# Side-chain substitutions in a nanobody against a Planctomycetota protein

The target was a gamma-butyrobetaine hydroxylase-like N-terminal domain-containing protein from Planctomycetota.

Target sequence: MPTADPTDIFEASPSELGITWKDGHRSVYSLHHLRISCPCATCNDLRGKYGPLVINRDTIRLKGVEPTGRYALQLLWNDGHQTGIYAWEFLREICSCPECAKKGAAKS

Starting nanobody, numbered sequentially along the chain: EVQLVESGGGLVQAGGSLRLSCAASGSISSIYFMGWYRQAPGKQRVVVASIWGDRLIIYSNSVKGRFTISRDNAKNTVYLQMNSLKPEDTAVYYCWLWQIGEPRYWGQGTQVTVSS

This is the structural model for those sequences.
């Protein structure tokens, strides 16, 4: 099982957030990917009613990052959205690197 | 087991500048993040600026362009340079430090008062 114990959070590029994990894995997330994946109840309801979220890839940026206890980050977005609590396990689960994408595809 | 000591607050006239410092001591890992919040009288504590590694710096819209956050890793110290100060900037300024896997540590606060 992939570990969900982070060891660092960093800016991989102006539009990408990076996380290193205790097992040595390195995840890089586009900010767009993080925003459309927001796990909050409001975003889940919108996806259920209207399908995939429509977010401008070129302009979406972080307004803030807040630790939530030991288990999660709250991401605050420049579009005003701030209700997303991204647990470490969830962040590991949505890693889109080639290695993680292969494992997700194989389980389908 | 991290202690944070803020300094540099005080009384200043509108248009002036102050530089806040926050020195961290205790059990500090090689990877940690720091920032500033402020609380005006009767208001909620709100974000001012944070520094997440050397390249991710986030400012609230109300201070962007006037305030600059920086960090001296050798001294485990974060700074907040506050220029073009306004009476609306009057608040207690709190620094914080976060190490992954731990609750966030908070300083005791330093008062900044901007008179017109």
């Amino acid at each position: 099982m992939p570990t969900a114990d982070p060891t660092d959070i960093f800016e991989a590029s102006p539009s990408e957030l990076g996380i290193t994990w205790k097992d040595g894995h390195r995840s890089v997330y586009s900010l767009h990917h993080l925003r459309i994946s927001c796990p909050c109840a409001t975003c889940n309801d919108l996806r259920g009613k209207y399908g995939p979220l429509v977010i401008n890839r070129d302009t979406i940026r972080l307004k803030g990052v807040e630790p939530t206890g030991r288990y999660a980050l709250q991401l605050l977005w420049n579009d005003g959205h701030q209700t997303g609590i991204y647990a470490w396990e969830f962040l590991r689960e949505i890693c889109s690197c080639p290695e993680c994408a292969k494992k997700g595809a194989a389980k389908s | 087991e991290v202690q944070l000591v803020e300094s540099g607050g005080g009384l200043v006239q509108a248009g002036g500048s102050l530089r806040l410092s926050c020195a961290a001591s205790g059990s500090i890992s090689s990877i940690y993040f720091m920032g500033w919040y402020r609380q005006a009288p009767g208001k909620q504590r709100v974000v001012v600026a944070s520094i997440w590694g050397d390249r991710l710096i986030i400012y609230s819209n109300s201070v962007k362009g006037r305030f600059t956050i920086s960090r001296d890793n050798a001294k485990n110290t974060v700074y907040l340079q506050m220029n073009s100060l306004k009476p609306e900037d009057t608040a207690v300024y709190y620094c914080w430090l976060w190490q992954i896997g731990e609750p966030r540590y908070w300083g005791q606060g330093t008062q900044v008062t901007v008179s017109s």

All structures and binding outcomes described here were computed, not measured.

## Trial 1: F33I + I100Y

For this binder, F33I + I100Y was predicted to help binding. In CDR1, F33 had rested against target I9, whereas I33 found no stable partner. In CDR3, I100 had touched target P6, T7 and I9. The larger Y100 lay against A4, D5, P6, Y71 and W88 and hydrogen-bonded to D5. A ring with a polar tip plausibly suited this mix of aromatic and polar neighbors, although the trial did not separate the substitutions. Both were carried forward.

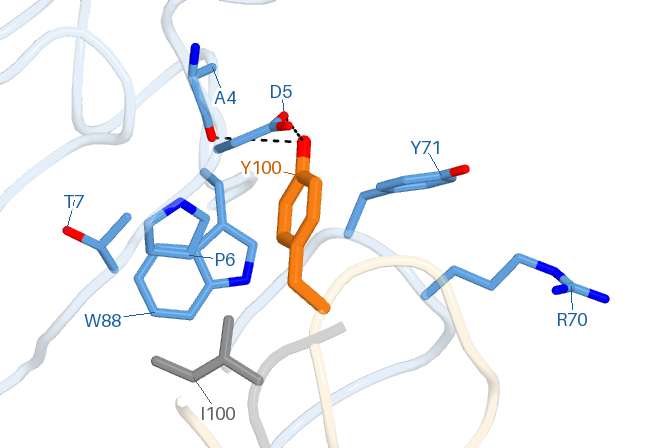
I100Y beside target D5, P6, Y71 and W88, with the old side chain in gray, the new one in orange and target residues in blue. Here and below, any dashes link polar atoms that lie close in one sampled model; the discussion ignores those that don't recur across predictions.

## Trial 2: G101N + R104N

Relative to the best design so far, G101N + R104N seemed in the model to strongly disfavor complex formation. The backbone of binder G101 had hydrogen-bonded to target R70, while R104 had formed a salt bridge with target E66 and a hydrogen bond to the P67 backbone. The variant could not be placed reliably. Asparagine lacks both glycine's backbone freedom and arginine's reach and charge, so either change to CDR3 could have been responsible.

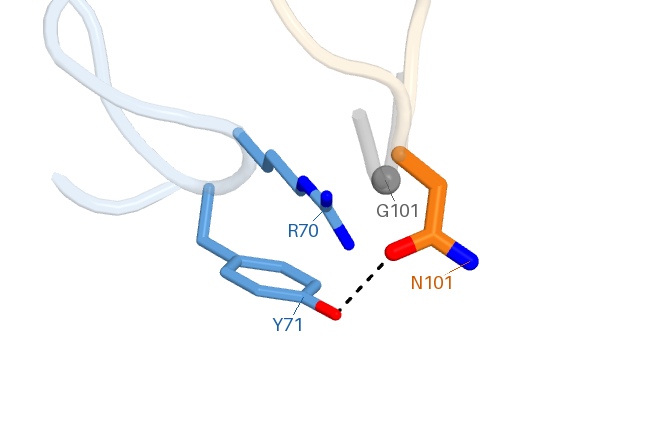
G101N near target R70 and Y71.

## Trial 3: I31N + Y100I

The I31N + Y100I mutant was expected to bind far less avidly than the best design so far. Binder I31, in CDR1, had leaned on target T7, and Y100 had bridged the target's N-terminal segment to Y71 and W88. No convincing binding arrangement emerged. One substitution made a nonpolar contact residue polar and the other removed a ring, leaving the cause unresolved.

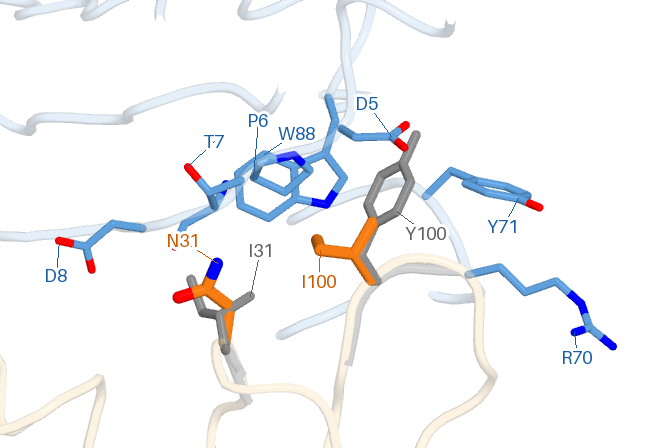
I31N + Y100I laid onto the earlier design's pose, near target D5, P6, T7, Y71 and W88.

## Trial 4: Y100I

Once Y100I was introduced alone, the nanobody became a much weaker binder in the prediction, with no well-defined position on the target. Isoleucine probably could not replace tyrosine's broad contact with target P6, Y71 and W88, and its side chain could not hydrogen-bond to D5. Because this variant was the starting design with only F33I, it pointed to Y100 as the source of the gain in trial 1. It also showed that Y100I alone could account for trial 3.

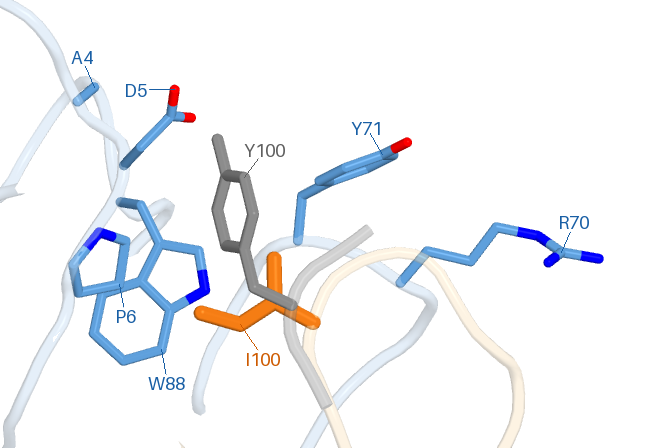
Y100I among target A4, D5, P6, Y71 and W88.

## Trial 5: I31F + I33Y

With I31F + I33Y in place, the binder outperformed the best design so far in predicted binding. F31 touched target T7, as I31 had. Y33 restored the contact with target I9 that I33 lacked and added a hydrogen bond to its backbone. Binder L56 also picked up target F10. Tyrosine's ability to cover a nonpolar side chain while bonding to a strand's backbone offered a likely explanation, but F31 may have contributed. Both substitutions were kept.

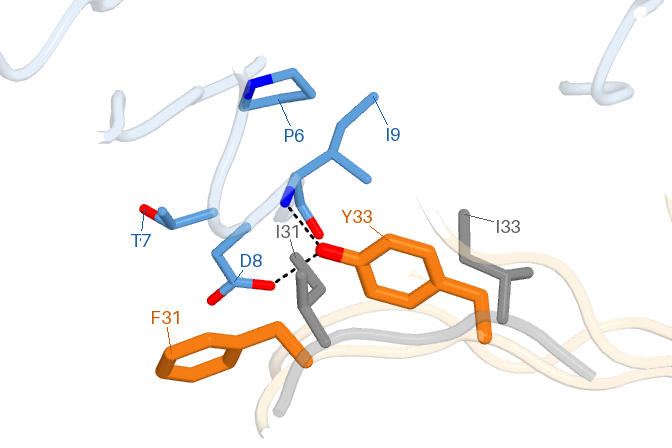
I31F + I33Y alongside target P6, T7, D8 and I9.

## Trial 6: Y100F

When Y100F was made in this binder, predicted binding went down sharply. Y100 had contacted target D5, P6, Y71 and W88, with a hydrogen bond to D5, but the phenylalanine variant gave no dependable model of the complex. Only a hydroxyl group distinguishes the two side chains. An aromatic ring alone therefore appeared insufficient, although the result did not establish that the bond to D5 was the reason.

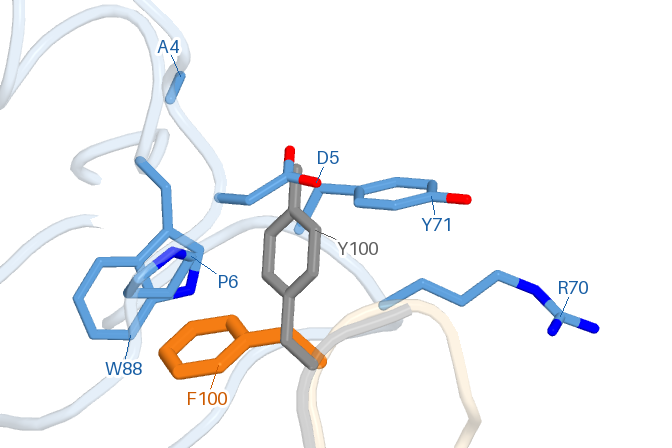
Y100F laid onto the earlier design's pose, near target D5, P6, Y71 and W88.

## Trial 7: I58F + E102G

For this binder, I58F + E102G was predicted to hinder binding severely. I58, in CDR2, had lain against target G64 and V65, while E102, in CDR3, had only grazed target G69 and R70. The variant's placement was too uncertain to assign new contacts. The pair enlarged one side chain and removed another, but the earlier contacts did not explain so large a loss.

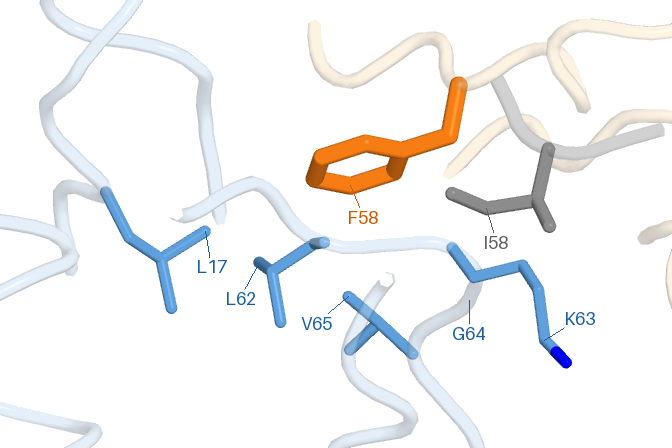
I58F near target L62, K63, G64 and V65.

## Trial 8: Y100V + P103T

Relative to the best design so far, Y100V + P103T seemed to strongly disfavor the modelled complex, and no credible docking arrangement was found. Valine offered neither the reach nor the hydroxyl of Y100 at target D5, P6, Y71 and W88. Binder P103 had rested against target R70, and threonine may also have loosened CDR3. Given trials 4 and 6, the loss of tyrosine could have been enough.

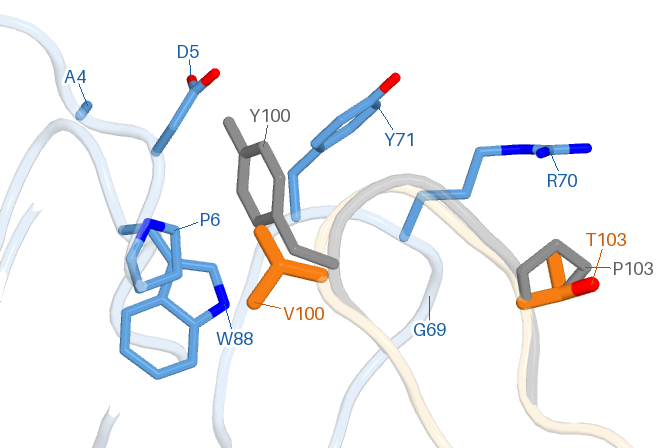
Y100V + P103T laid onto the earlier design's pose, near target D5, P6, R70, Y71 and W88.

## Trial 9: F31V + R55L

The F31V + R55L mutant was expected to bind much less avidly than the best design so far. Binder F31 had contacted target T7, and R55, in CDR2, had just brushed target E11. The variant had no trustworthy bound structure. Valine offered less surface than phenylalanine, and leucine removed a positive charge near an acidic residue. Either might have mattered, though such modest contacts did not clearly account for the drop.

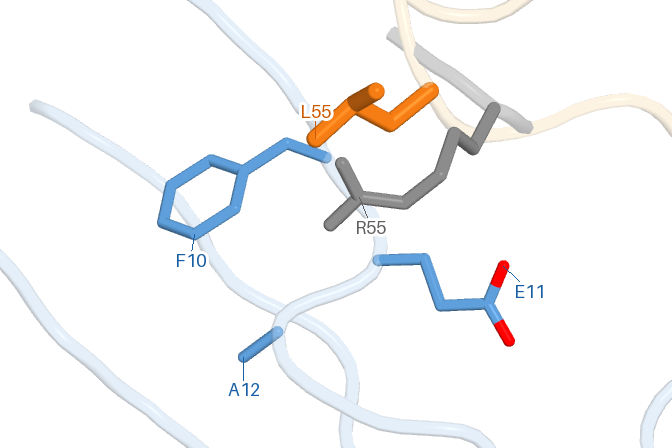
R55L near target F10, E11 and A12.

## Trial 10: D54S + I58F + E102G

Once D54S + I58F + E102G was introduced, the nanobody became a tighter binder by prediction. F58 retained the contacts of I58 with target G64 and V65 and extended to L62 and K63. Binder L56 gained target L17, while P103 lost R70. G102, like E102, only skimmed target G69 and R70.

This variant differed from that of trial 7 only by D54S in CDR2, which therefore made the difference in this background. Neither D54 nor S54 held a steady target contact, so the contacts did not explain why. Removing a negative charge may have eased the approach to the target strand bearing D8 and E11. All three substitutions were carried forward.

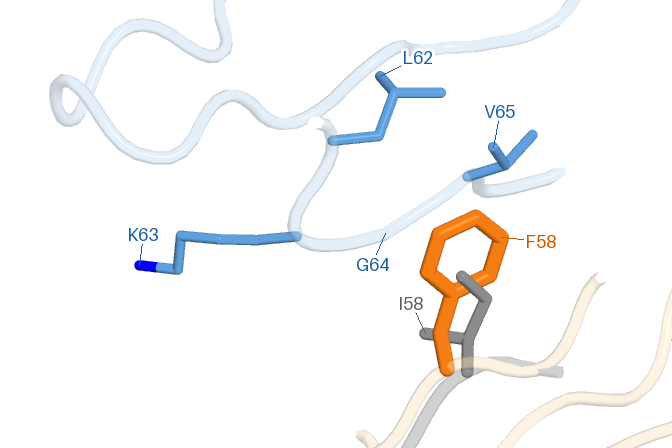
I58F beside target L62, K63, G64 and V65.

## Trial 11: W98I + R104M

With W98I + R104M in place, the binder fell far short of the best design so far in predicted binding. W98, in CDR3, had nestled against target P67, R70 and W88 and hydrogen-bonded to the G69 backbone. R104 had paired with target E66 and bonded to the P67 backbone. No reliable complex was obtained. Isoleucine lacks tryptophan's broad ring and NH group, and methionine cannot form a salt bridge, so both losses probably counted.

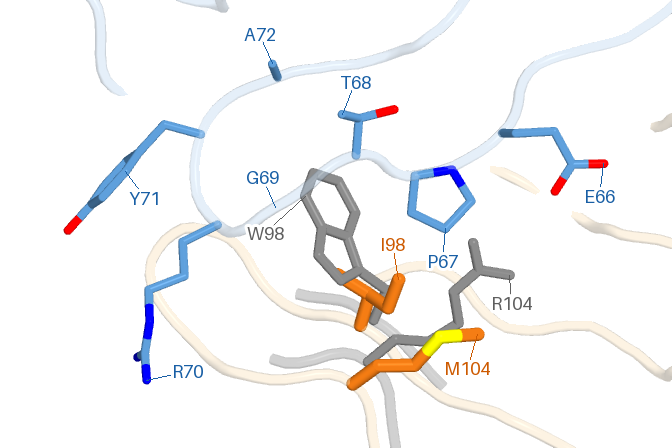
W98I + R104M near target E66, P67, G69 and R70.

## Trial 12: R55N + Y100P + G102P

When R55N + Y100P + G102P was made, computed binding went down steeply. N55 hydrogen-bonded to the backbone of target E11, a residue R55 had scarcely reached. However, P100 only grazed target P6 and R70, giving up the extensive contacts of Y100, and P102 had no lasting partner. Binder W96 lost its contact with target P67, and R104 its hydrogen bond there. The prolines may have distorted CDR3 as well as displacing tyrosine from the sequence.

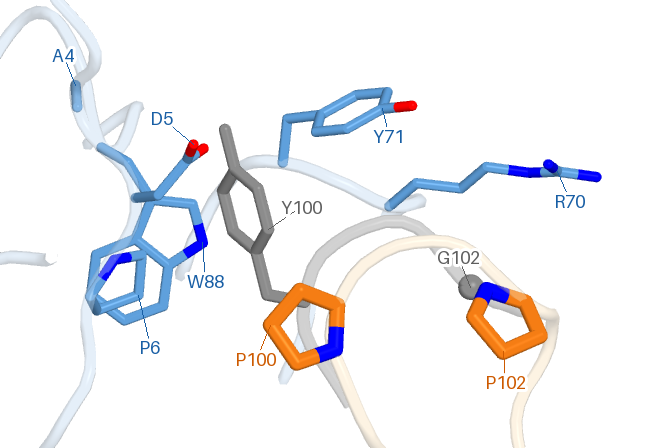
Y100P + G102P near target D5, P6, R70, Y71 and W88.

## Trial 13: R55E + L56Y

For this binder, R55E + L56Y was predicted to hinder binding greatly. E55 lost the slight contact of R55 with target E11. Its CDR2 neighbor L56 had fitted against target I9, F10 and L17, whereas Y56 kept F10 and L17 but exchanged I9 for E11. Repulsion between binder E55 and target E11 was one possible cause, and a poorer fit of tyrosine in the hydrophobic patch was another.

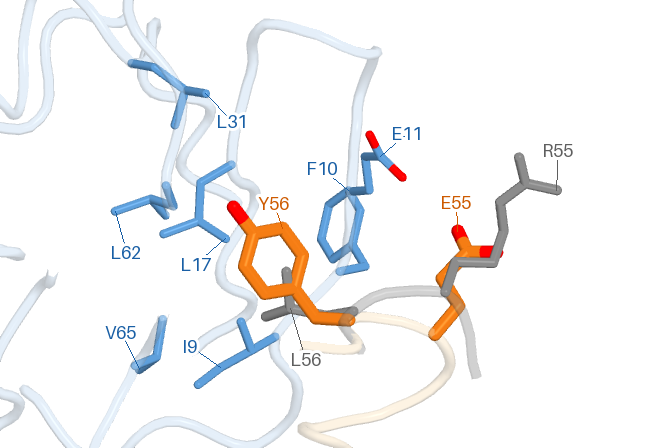
R55E + L56Y near target I9, F10, E11 and L17.

## Trial 14: R55K + P103Q

Relative to the best design so far, R55K + P103Q seemed to disfavor complex formation in the calculation. K55 kept both the positive charge and the marginal contact with target E11. Q103 lost proline's light touch on target R70, while the backbone of binder S54 gained a hydrogen bond to target D8. These small changes did not explain the decline. Arginine's guanidinium group or proline's restraint on CDR3 may have been useful.

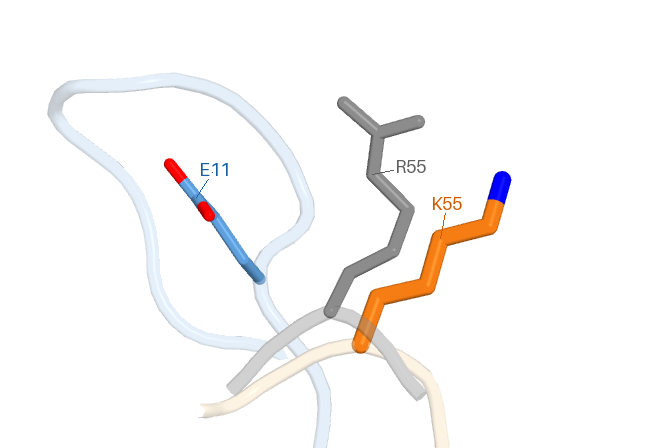
R55K beside target E11.

## Trial 15: G53S

The G53S mutant was expected to bind more avidly than the best design so far. G53, in CDR2, had hardly touched target I9, whereas S53 hydrogen-bonded to its backbone. Binder R55 gained a backbone-to-backbone bond with target E11, Y33 reached target W88, and W98 reached A72. In exchange, binder F31 lost contact with target P6 and D8, and Y100 lost its hydrogen bond to D5.

A small hydroxyl side chain apparently helped seat CDR2 along the target strand. The result also suggested that the value of Y100 did not rest solely on bonding to D5. G53S was kept.

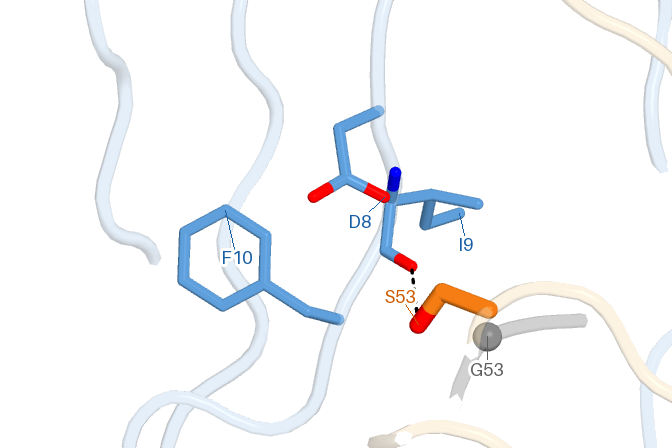
G53S beside target D8, I9 and F10.

## Trial 16: F31N + S53G

Once F31N + S53G was introduced, the nanobody became a much weaker binder in the model. N31 still touched target T7 and added a hydrogen bond to the P6 backbone, and binder S54 bonded to target D8. However, G53 lost serine's bond to target I9, and the contacts with E11, W88 and A72 gained in trial 15 disappeared. Reversing G53S probably explained part of the decline, and losing the F31 ring may have deepened it.

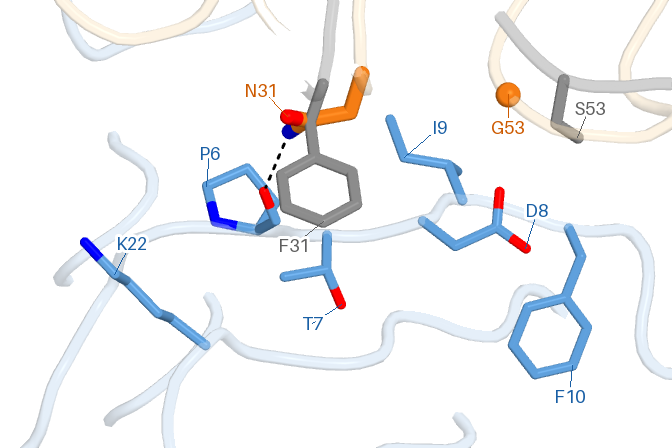
F31N + S53G alongside target P6, T7, D8 and I9.

## Trial 17: F31N + Y100I

With F31N + Y100I in place, the binder was predicted to underperform the best design so far by a wide margin. N31 hydrogen-bonded to the backbone of target T7 and touched D8. I100 kept target P6 and W88 but exchanged A4, D5 and Y71 for T7, D8 and I9. Binder Y33 gained hydrogen bonds to target D8 and I9 while losing its packing against I9 and W88. The added polar contacts apparently did not compensate for the lost aromatic packing.

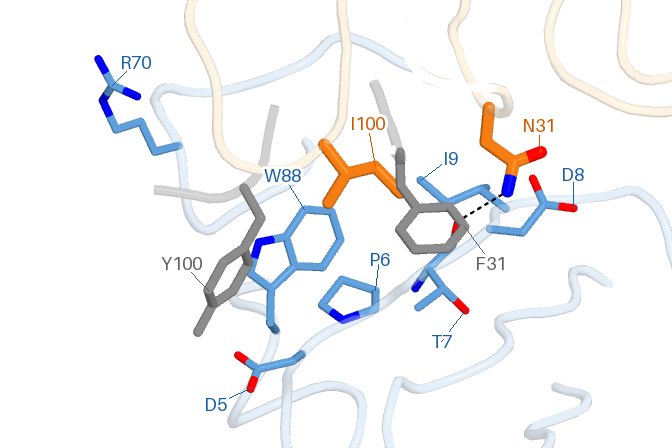
F31N + Y100I near target D5, P6, T7, D8, I9 and W88.

## Trial 18: R55Y + W96L

When R55Y + W96L was made, predicted binding went down markedly, and the nanobody shifted on the target. R55 had contacted target F10 and bonded to the E11 backbone, but Y55 lay against E89, F90 and E93. W96, in CDR3, had rested on target P67, whereas L96 only brushed target P52. Binder Y33 lost target I9 and W88, and framework Y37 lost its packing against E66. Either substitution could have destabilized the original arrangement.

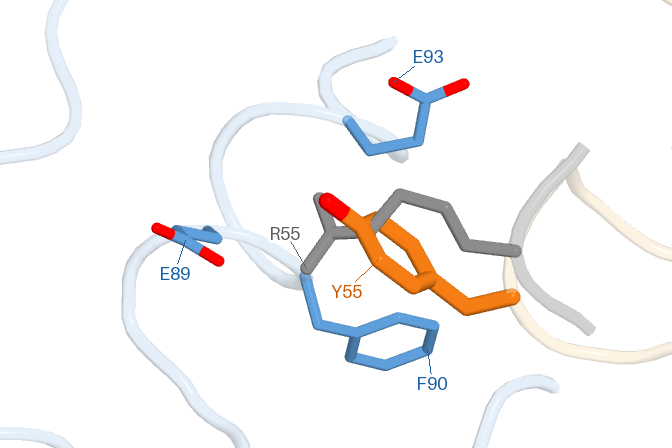
R55Y near target E89, F90 and E93, with the old binder laid onto the new pose.

## The final design

The best design overall came from trial 15. It differed from the start by I31F + F33Y + G53S + D54S + I58F + I100Y + E102G, and was predicted to bind far better, with a confidently modelled interface.

Final sequence: EVQLVESGGGLVQAGGSLRLSCAASGSISSFYYMGWYRQAPGKQRVVVASIWSSRLIFYSNSVKGRFTISRDNAKNTVYLQMNSLKPEDTAVYYCWLWQYGGPRYWGQGTQVTVSS

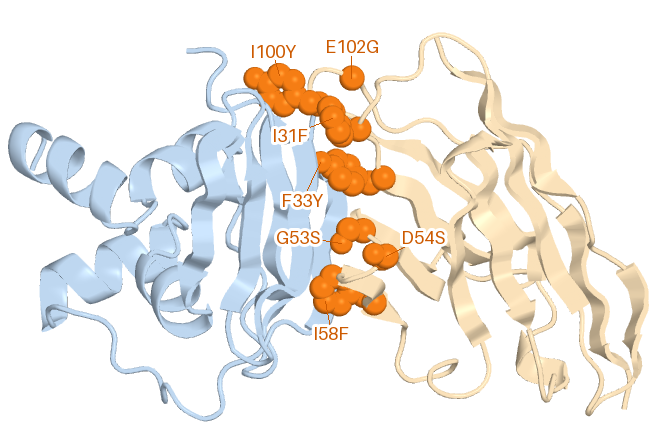
The whole final complex, with the target in pale blue, the binder in pale orange and side chains that differ from the start as orange spheres.

## What this target wants from a binder

The predictions favored aromatic coverage combined with hydrogen bonds to the target backbone. The clearest preference was for tyrosine at binder position 100, against the target's N-terminal segment, Y71 and W88. Along the target strand from T7 to E11, the favored set comprised aromatic F31 and Y33, a small hydroxyl side chain at 53, neutral serine at 54, arginine at 55 and hydrophobic L56.

Across target residues 62 to 73, the best model used the large rings of binder W52, F58, W96 and W98, with G101 bonding to target R70 through its backbone. Target E66 was met by a hydrogen bond from binder Y37 and the positive charge of R104. Support for these positions was less direct, since they were changed only in combination or not at all.

The predictions argued against replacing Y100, even with phenylalanine, and against keeping D54 alongside F58 and G102. More tentatively, they disfavored smaller side chains at 31, 96 and 98, any of the tested replacements for R55, loss of charge at 104, and changes to the glycine and proline pattern of CDR3.